Student: The target is bacterial integration host factor subunit beta.

Target sequence: MMTKKEIANNISRRVGLQQQPVKRVIDELLIELREALAKGERIELRNFGVFKVKIVKAKTGRNPQTGESVFLPAKRKATFKAGKLLKNLLQGP

Starting binder: MSKEEQIEEAGDKFANALLAVNDAEEAKKKMPGEDEETLKKMVEKAEEQARKAGSAFIELLIEAMS

In silico complex, binder last:
Amino acid sequence: MMTKKEIANNISRRVGLQQQPVKRVIDELLIELREALAKGERIELRNFGVFKVKIVKAKTGRNPQTGESVFLPAKRKATFKAGKLLKNLLQGP
Amino acid sequence: MSKEEQIEEAGDKFANALLAVNDAEEAKKKMPGEDEETLKKMVEKAEEQARKAGSAFIELLIEAMS
Repeated sequence: MMTKKEIANNISRRVGLQQQPVKRVIDELLIELREALAKGERIELRNFGVFKVKIVKAKTGRNPQTGESVFLPAKRKATFKAGKLLKNLLQGP
Repeated sequence: MSKEEQIEEAGDKFANALLAVNDAEEAKKKMPGEDEETLKKMVEKAEEQARKAGSAFIELLIEAMS
């Protein structure tokens, strides 16, 4: 399992920045992502992918054994779709 | 299951775990009072699940790109 600290260290080495600023940017990115999803906003990260939020509609069905109506309230569901460049990397040449 | 499907599924789980953290934080705000420790543990549990899902997502991405 890779921790936030390990991710920050890897990025720090690759870009030549100190670890402390890198950790802070990662923390802020996670906060921004969470807040945008909570607002139902679409998040597009070019060359990576898209996060979306959709509403799974409330349903009313019935239990065939009892005849009783069953209510399933609406809920939010998030999805991630890989972008074209990421898909190409995943499939190789 | 393809690498693309695995990554999209892991991304879905990560994003839904982030929504769950937000839901837990909102619930904590609406329940001021003496049960503060229970509400704190609820948020901590949601944060742990998001951390696990995020790590799984990132590990798949790194493996695919190496």

Tutor: Every structure and every effect on binding here is computed, not measured.

Student: Does combining p.Gly11Arg, p.Ser55Thr and p.Phe57Leu in the binder do anything to binding?

Tutor: Yes, predicted binding falls sharply, and no reliable complex emerges. Originally, Gly11 grazes target Phe51 and Phe80, Phe57 packs against both and target Phe48, and Ser55 hydrogen-bonds to the target's Met2 backbone. Arginine may crowd that aromatic patch, but no swap is isolated. The starting binder remains the parent, the design we build on until a candidate beats it.

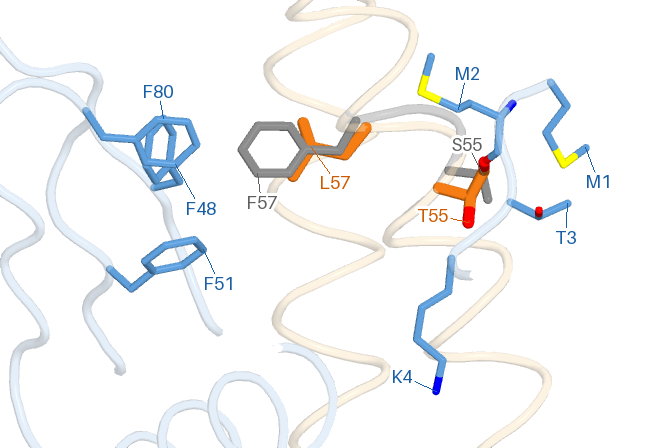
Swaps p.Ser55Thr and p.Phe57Leu, old side chains gray and new orange, with target Met2, Phe48, Phe51 and Phe80 in blue. Only one of the repeated predictions is pictured each time, with dashes for its possible hydrogen bonds; the discussion ignores those that don't recur across predictions.

Student: True or false: p.Glu8Val costs some binding.

Tutor: True, predicted binding drops. Glu8, in the binder's first helix, lies against target Phe80, Lys81 and Ala82 and hydrogen-bonds to the Ala82 backbone. The shorter, nonpolar valine cannot make that bond and hardly reaches, which probably explains the loss.

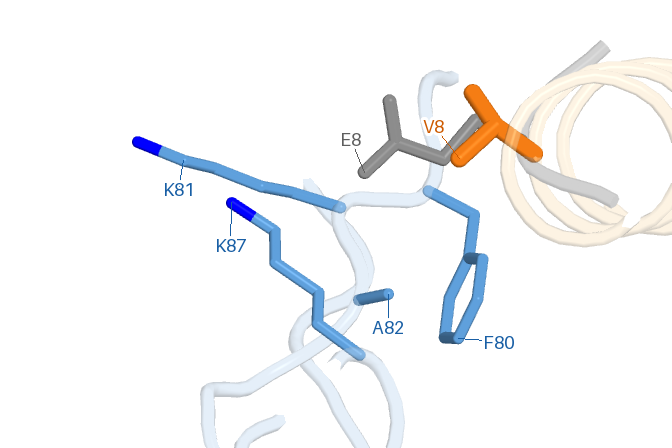
Swap p.Glu8Val beside target Phe80, Lys81 and Ala82.

Student: Do p.Lys3Leu, p.Phe57Met and p.Glu59Phe weaken or strengthen the grip?

Tutor: They weaken the predicted grip. Leu3 still meets target Leu90, but Met57 loses target Phe51, and Phe59 gives up glutamate's hydrogen bonds to the backbone of target Met1 and Met2. Either loss could matter.

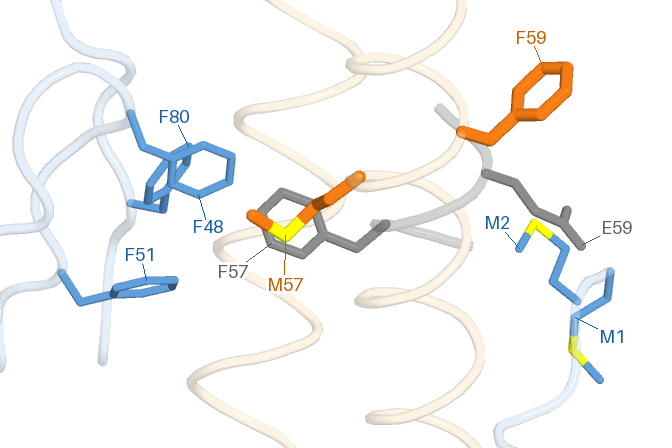
Swaps p.Phe57Met and p.Glu59Phe with target Met1, Met2, Phe48, Phe51 and Phe80.

Student: Does p.Phe14Ile affect binding at all?

Tutor: Yes, it is predicted to weaken it. Phe14 only brushes target Leu30, and isoleucine makes no lasting contact. Elsewhere, Glu8 loses target Phe80 and Glu59 its hydrogen bond to target Met1, so the ring may help seat the binder.

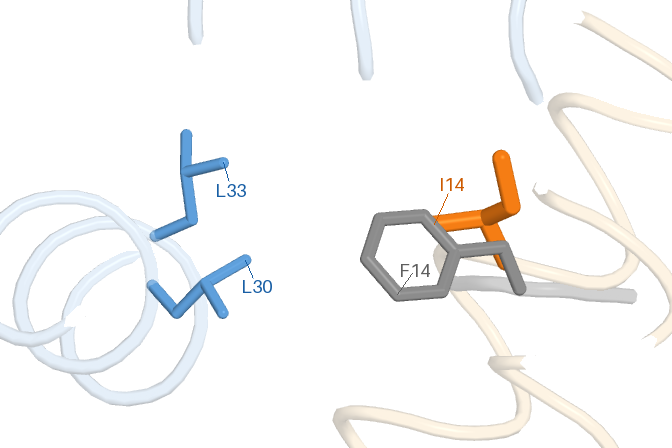
Swap p.Phe14Ile near target Leu30 and Leu33.

Student: True or false: p.Glu8Ile, p.Leu19Met and p.Asn22Leu together cost binding.

Tutor: True, the predicted loss is large, with no dependable placement. In the parent, Leu19 rests on target Leu37 and Arg76, and Asn22 on target Arg34 and Ala38. Isoleucine, like valine, lacks Glu8's hydrogen-bonding group, one plausible contributor.

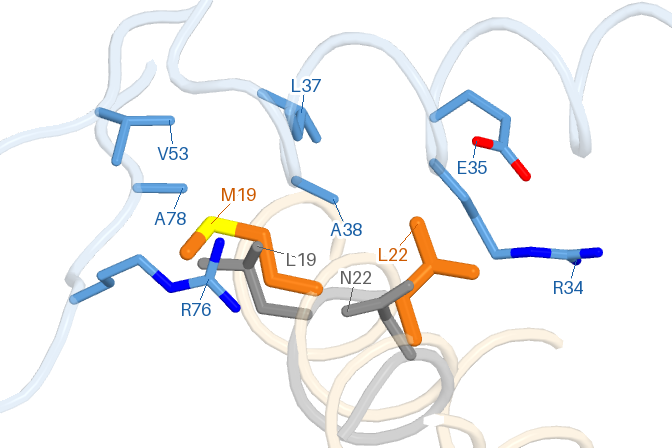
Swaps p.Leu19Met and p.Asn22Leu with target Arg34, Leu37, Ala38 and Arg76.

Student: Is the grip weaker or stronger with p.Asp12Asn, p.Ala15Tyr, p.Glu59Asp and p.Leu61Phe?

Tutor: Far weaker in the prediction, and the binder's position becomes uncertain. The parent's Asp12 and Glu59 bond to target backbone, Ala15 meets target Phe51, and Leu61 meets target Phe48 and Leu86. The new rings may not fit.

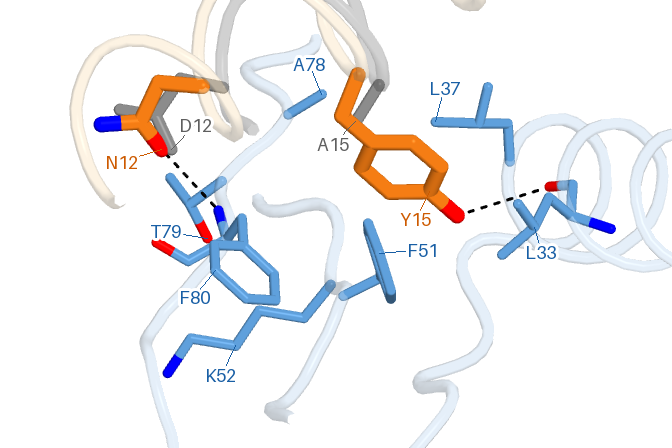
Swaps p.Ala15Tyr and p.Asp12Asn with target Phe51, Thr79 and Phe80.

Student: Do p.Glu4Asn, p.Phe57Asn and p.Leu61Val change binding?

Tutor: Yes, modelled binding weakens. Neutral Asn4 loses the salt bridge to target Lys87, and small, polar Asn57 only skims the aromatic patch. Both could contribute, while Val61 keeps leucine's partners.

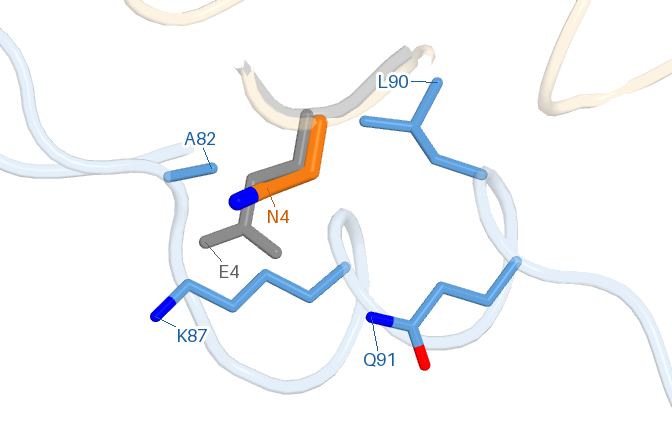
Swap p.Glu4Asn near target Lys87 and Leu90.

Student: True or false: p.Gly54Phe costs binding.

Tutor: False; it gains predicted binding and becomes the parent. Gly54, in the second helix, has no stable target contact, whereas phenylalanine reaches target Ile7, Ile26 and Leu30, apparently filling a vacant hydrophobic pocket. Binder Phe14 also settles against target Leu30 and Phe51, though Lys3 and Ala64 loosen from target Leu90.

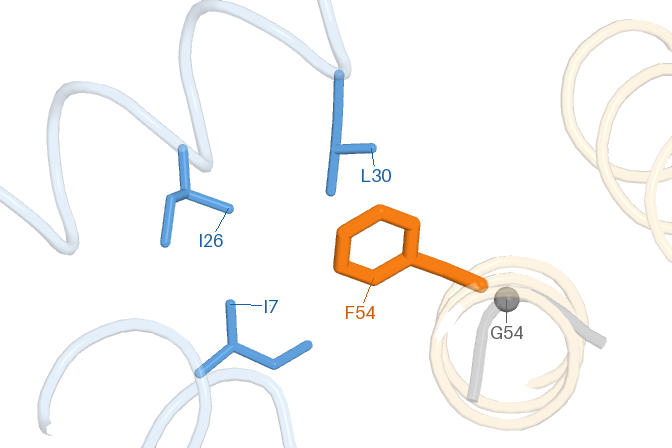
Swap p.Gly54Phe with target Ile7, Ile26 and Leu30.

Student: Do p.Phe14Leu, p.Leu19Lys, p.Asp23Gly and p.Ala64Lys loosen or tighten the grip?

Tutor: They loosen the predicted grip greatly, leaving no trustworthy arrangement. The parent's Phe14 covers target Leu30, Leu33 and Phe51, and Leu19 touches target Leu37, Arg76 and Ala78; Asp23 and Ala64 make little contact. Removing a ring and adding charge may spoil this largely hydrophobic fit.

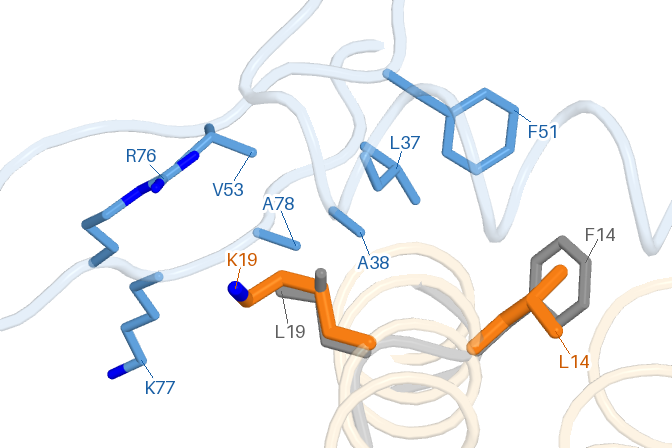
Swaps p.Leu19Lys and p.Phe14Leu with target Leu37, Phe51 and Arg76.

Student: Does p.Leu19Trp do anything to binding?

Tutor: Yes, computed binding is much weaker. Tryptophan keeps target Leu37 and Arg76 and trades Ala78 for Ala38 and Val53, while binder Asp12 loses target Thr79. These contacts don't explain so large a drop; perhaps the bulk strains the fit.

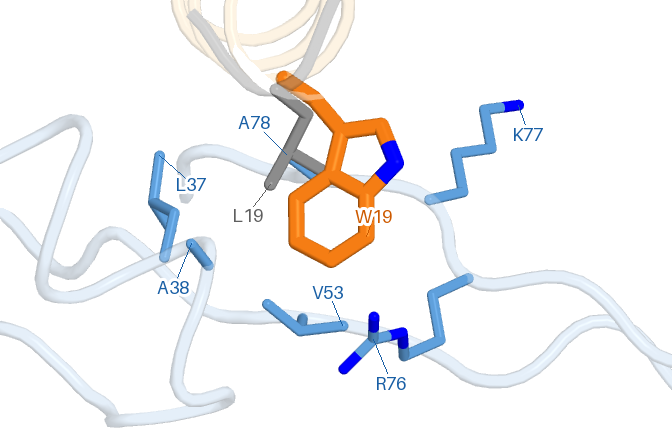
Swap p.Leu19Trp with target Leu37, Ala38, Val53 and Arg76.

Student: True or false: p.Glu4Arg, p.Arg51Pro and p.Phe57Tyr sacrifice some binding.

Tutor: True, a loss is predicted. Arg4 puts positive charge beside target Lys87, replacing a salt bridge, and Tyr57 loses target Phe48. Pro51 drops a faint contact with target Lys4 and may distort the second helix. Their effects can't be separated.

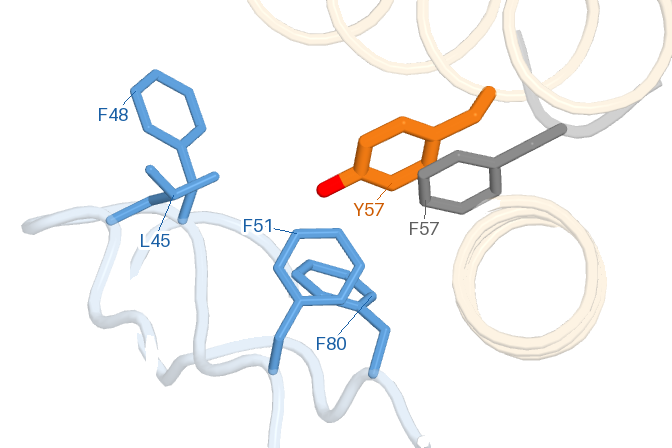
Swap p.Phe57Tyr with target Phe48, Phe51 and Phe80.

Student: Which way do p.Asp12Leu, p.Ala15Thr and p.Asn16Arg move the grip?

Tutor: Toward much weaker predicted binding, without a credible complex. The parent's Asp12 and Asn16 hydrogen-bond to a target strand's backbone at Phe80 and Ala78. Leucine's side chain cannot do that, and threonine may crowd target Phe51.

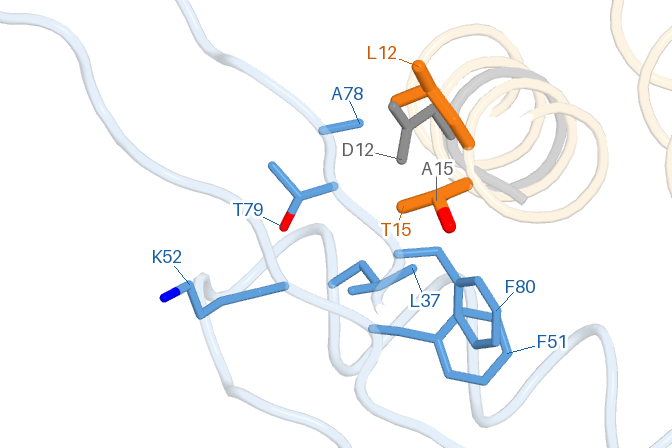
Swaps p.Ala15Thr and p.Asp12Leu with target Phe51, Ala78, Thr79 and Phe80.

Student: Do p.Gly11Gln, p.Asp23Gly and p.Glu59Leu affect binding?

Tutor: Yes, predicted binding drops steeply, and the docking is unresolved. In the parent, Glu59 touches target Met1 and Asp23 has no steady partner. As with arginine, there may be too little room at binder position 11 beside target Phe51 and Phe80.

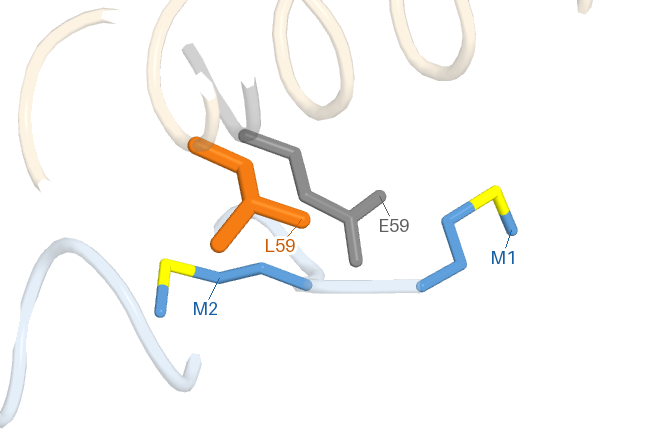
Swap p.Glu59Leu beside target Met1 and Met2.

Student: True or false: p.Asn22Asp costs binding.

Tutor: False; predicted binding is about the same. Aspartate keeps target Ala38 and adds a salt bridge to target Arg76, which also bonds to binder Leu19's backbone. The cost of stripping water from the charges may cancel the benefit. The swap is not kept.

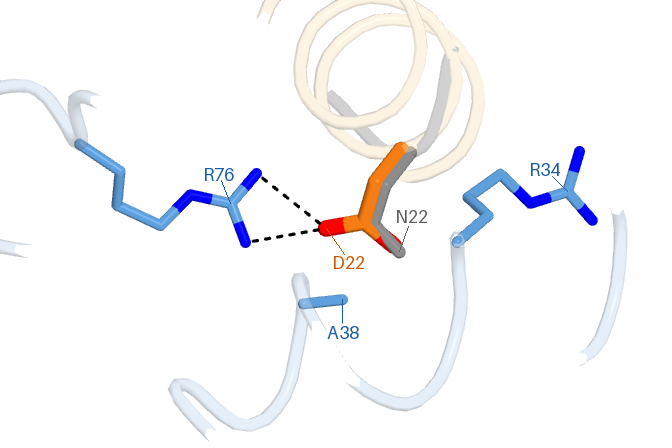
Swap p.Asn22Asp with target Arg34, Ala38 and Arg76.

Student: Do p.Ala15Gly, p.Arg51Asp and p.Glu59Thr weaken or strengthen the grip?

Tutor: They strengthen the modelled grip, and all three enter the parent. Asp51 replaces a like charge near target Lys4 with a salt bridge, and binder Phe54 and Ser55 also engage that lysine. Thr59 adds a hydrogen bond to the target's Met2 backbone, while Gly15 eases off target Phe51. The charge reversal is an appealing explanation, but it isn't isolated.

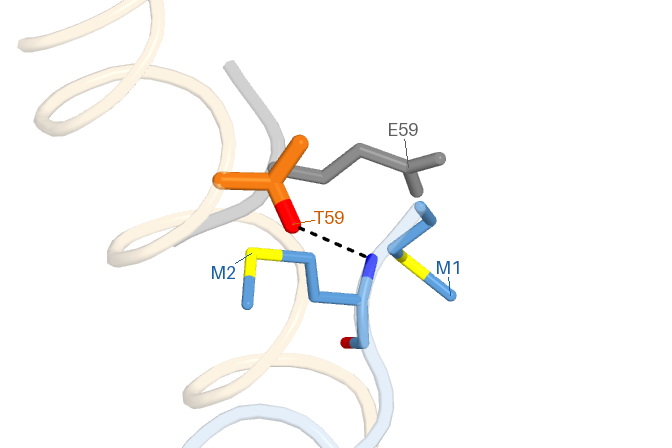
Swap p.Glu59Thr beside target Met1 and Met2.

Student: Do p.Glu8Asp, p.Asp51Glu, p.Ile58Met and p.Ile62Leu make any difference?

Tutor: Yes, binding is expected to weaken. Asp8 gains a salt bridge to target Lys81 but loses packing on target Phe80 and Ala82. Glu51 still pairs with target Lys4, yet it and Phe54 stop packing there, and Ser55 loses its bond to that residue. Met58 and Leu62 retain their partners. Side-chain length seems to matter even with charge conserved.

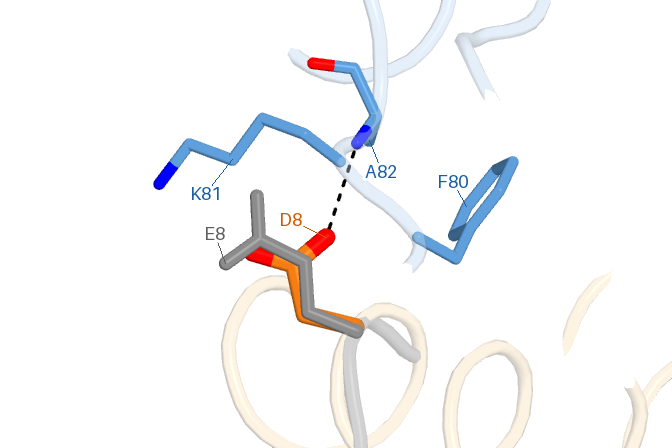
Swap p.Glu8Asp beside target Phe80, Lys81 and Ala82.

Student: True or false: p.Asp51Glu, p.Ser55Arg and p.Thr59Lys cost binding.

Tutor: True, computed binding declines. Glu51 keeps the salt bridge, but Arg55 loses the backbone bond to target Lys4, and Lys59 the one to target Met2. Long, positive side chains may suit this stretch less than short hydroxyl-bearing ones.

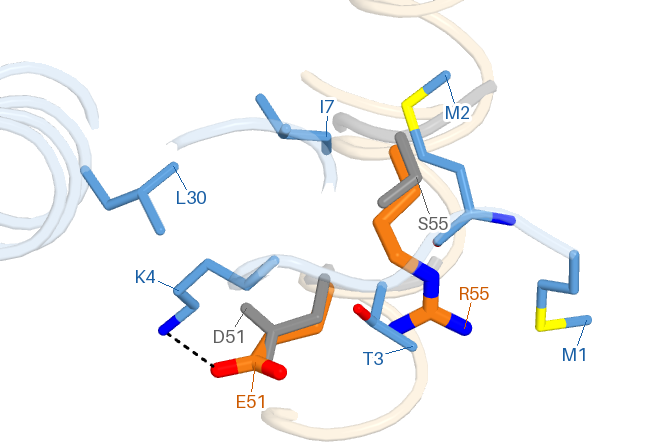
Swaps p.Ser55Arg and p.Asp51Glu with target Met1, Met2, Thr3 and Lys4.

Student: Is the grip weaker or stronger with p.Asp12Thr, p.Lys13Asn, p.Pro32Ala and p.Ala56Val?

Tutor: Stronger, by prediction, so this candidate becomes the parent. Thr12 keeps the backbone bond to target Phe80 and adds packing against target Thr79. Val56 leans on target Met1, which alanine scarcely reaches. Neither position 13 nor loop position 32 holds the target, so the added packing is a plausible cause, though no single swap earns the credit.

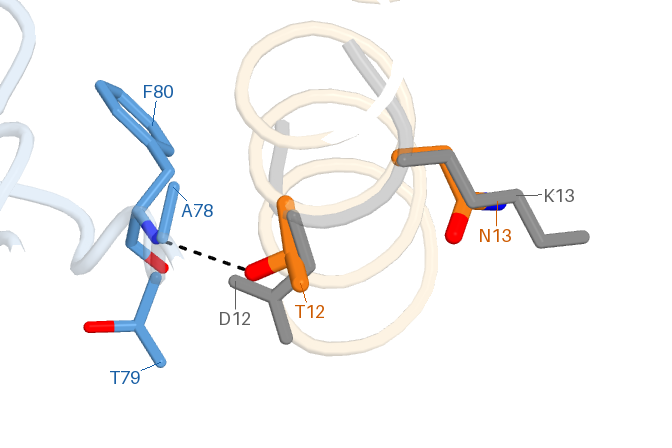
Swaps p.Asp12Thr and p.Lys13Asn with target Ala78, Thr79 and Phe80.

Student: Do p.Phe14Leu, p.Asp51Asn, p.Phe54Leu and p.Ser55Ala alter binding?

Tutor: Yes, they weaken predicted binding. Leu14 loses the ring's contacts, and Leu54 no longer reaches target Ile7 or Ile26. Asn51 offers target Lys4 a hydrogen bond instead of a salt bridge, and Ala55 lacks serine's bonds to the backbone. Each loss could contribute.

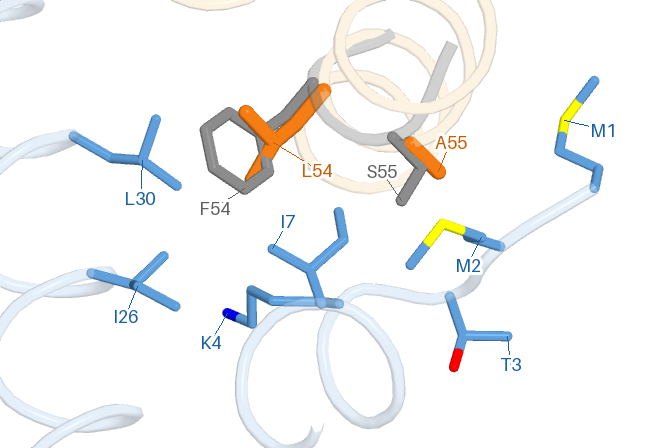
Swaps p.Phe54Leu and p.Ser55Ala with target Met1, Lys4, Ile7, Ile26 and Leu30.

Student: Which design is best overall?

Tutor: The one carrying p.Asp12Thr, p.Lys13Asn, p.Ala15Gly, p.Pro32Ala, p.Arg51Asp, p.Gly54Phe, p.Ala56Val and p.Glu59Thr. It is predicted to bind far better than the start, with a confidently modelled interface.

Its sequence: MSKEEQIEEAGTNFGNALLAVNDAEEAKKKMAGEDEETLKKMVEKAEEQADKAFSVFITLLIEAMS

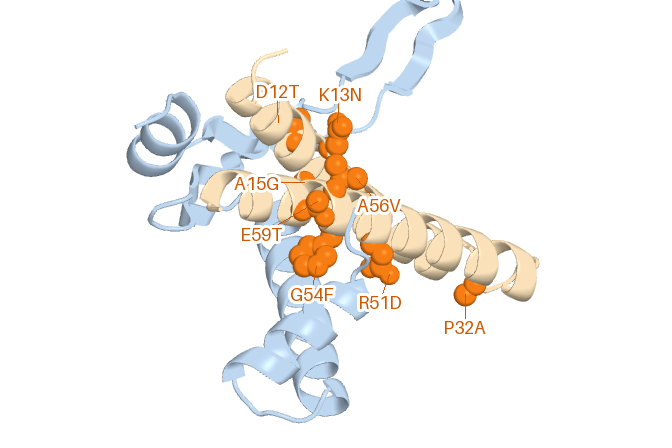
The final complex, target pale blue and binder pale orange, with side chains that differ from the start as orange spheres.

Student: What does this target want from a binder?

Tutor: The predictions favor phenylalanines on its hydrophobic face: Phe54 against target Ile7, Ile26 and Leu30, Phe14 against target Leu30, Leu33 and Phe51, and Phe57 against target Phe51 and Phe80. Binder Leu18 and Leu19 cover target Leu37.

Around that core, they favor polar side chains that reach target backbone: Glu8, Thr12 and Asn16 along the strand, and Ser55 and Thr59 at the target's amino terminus. Binder Glu4 and Asp51 supply acidic partners for target Lys87 and Lys4.

Single swaps argue against valine at binder position 8, isoleucine at 14 and tryptophan at 19. Grouped swaps suggest, less firmly, keeping 11 and 15 small and avoiding positive charge at 4, 51, 55 and 59. An extra contact or salt bridge alone does not guarantee better predicted binding.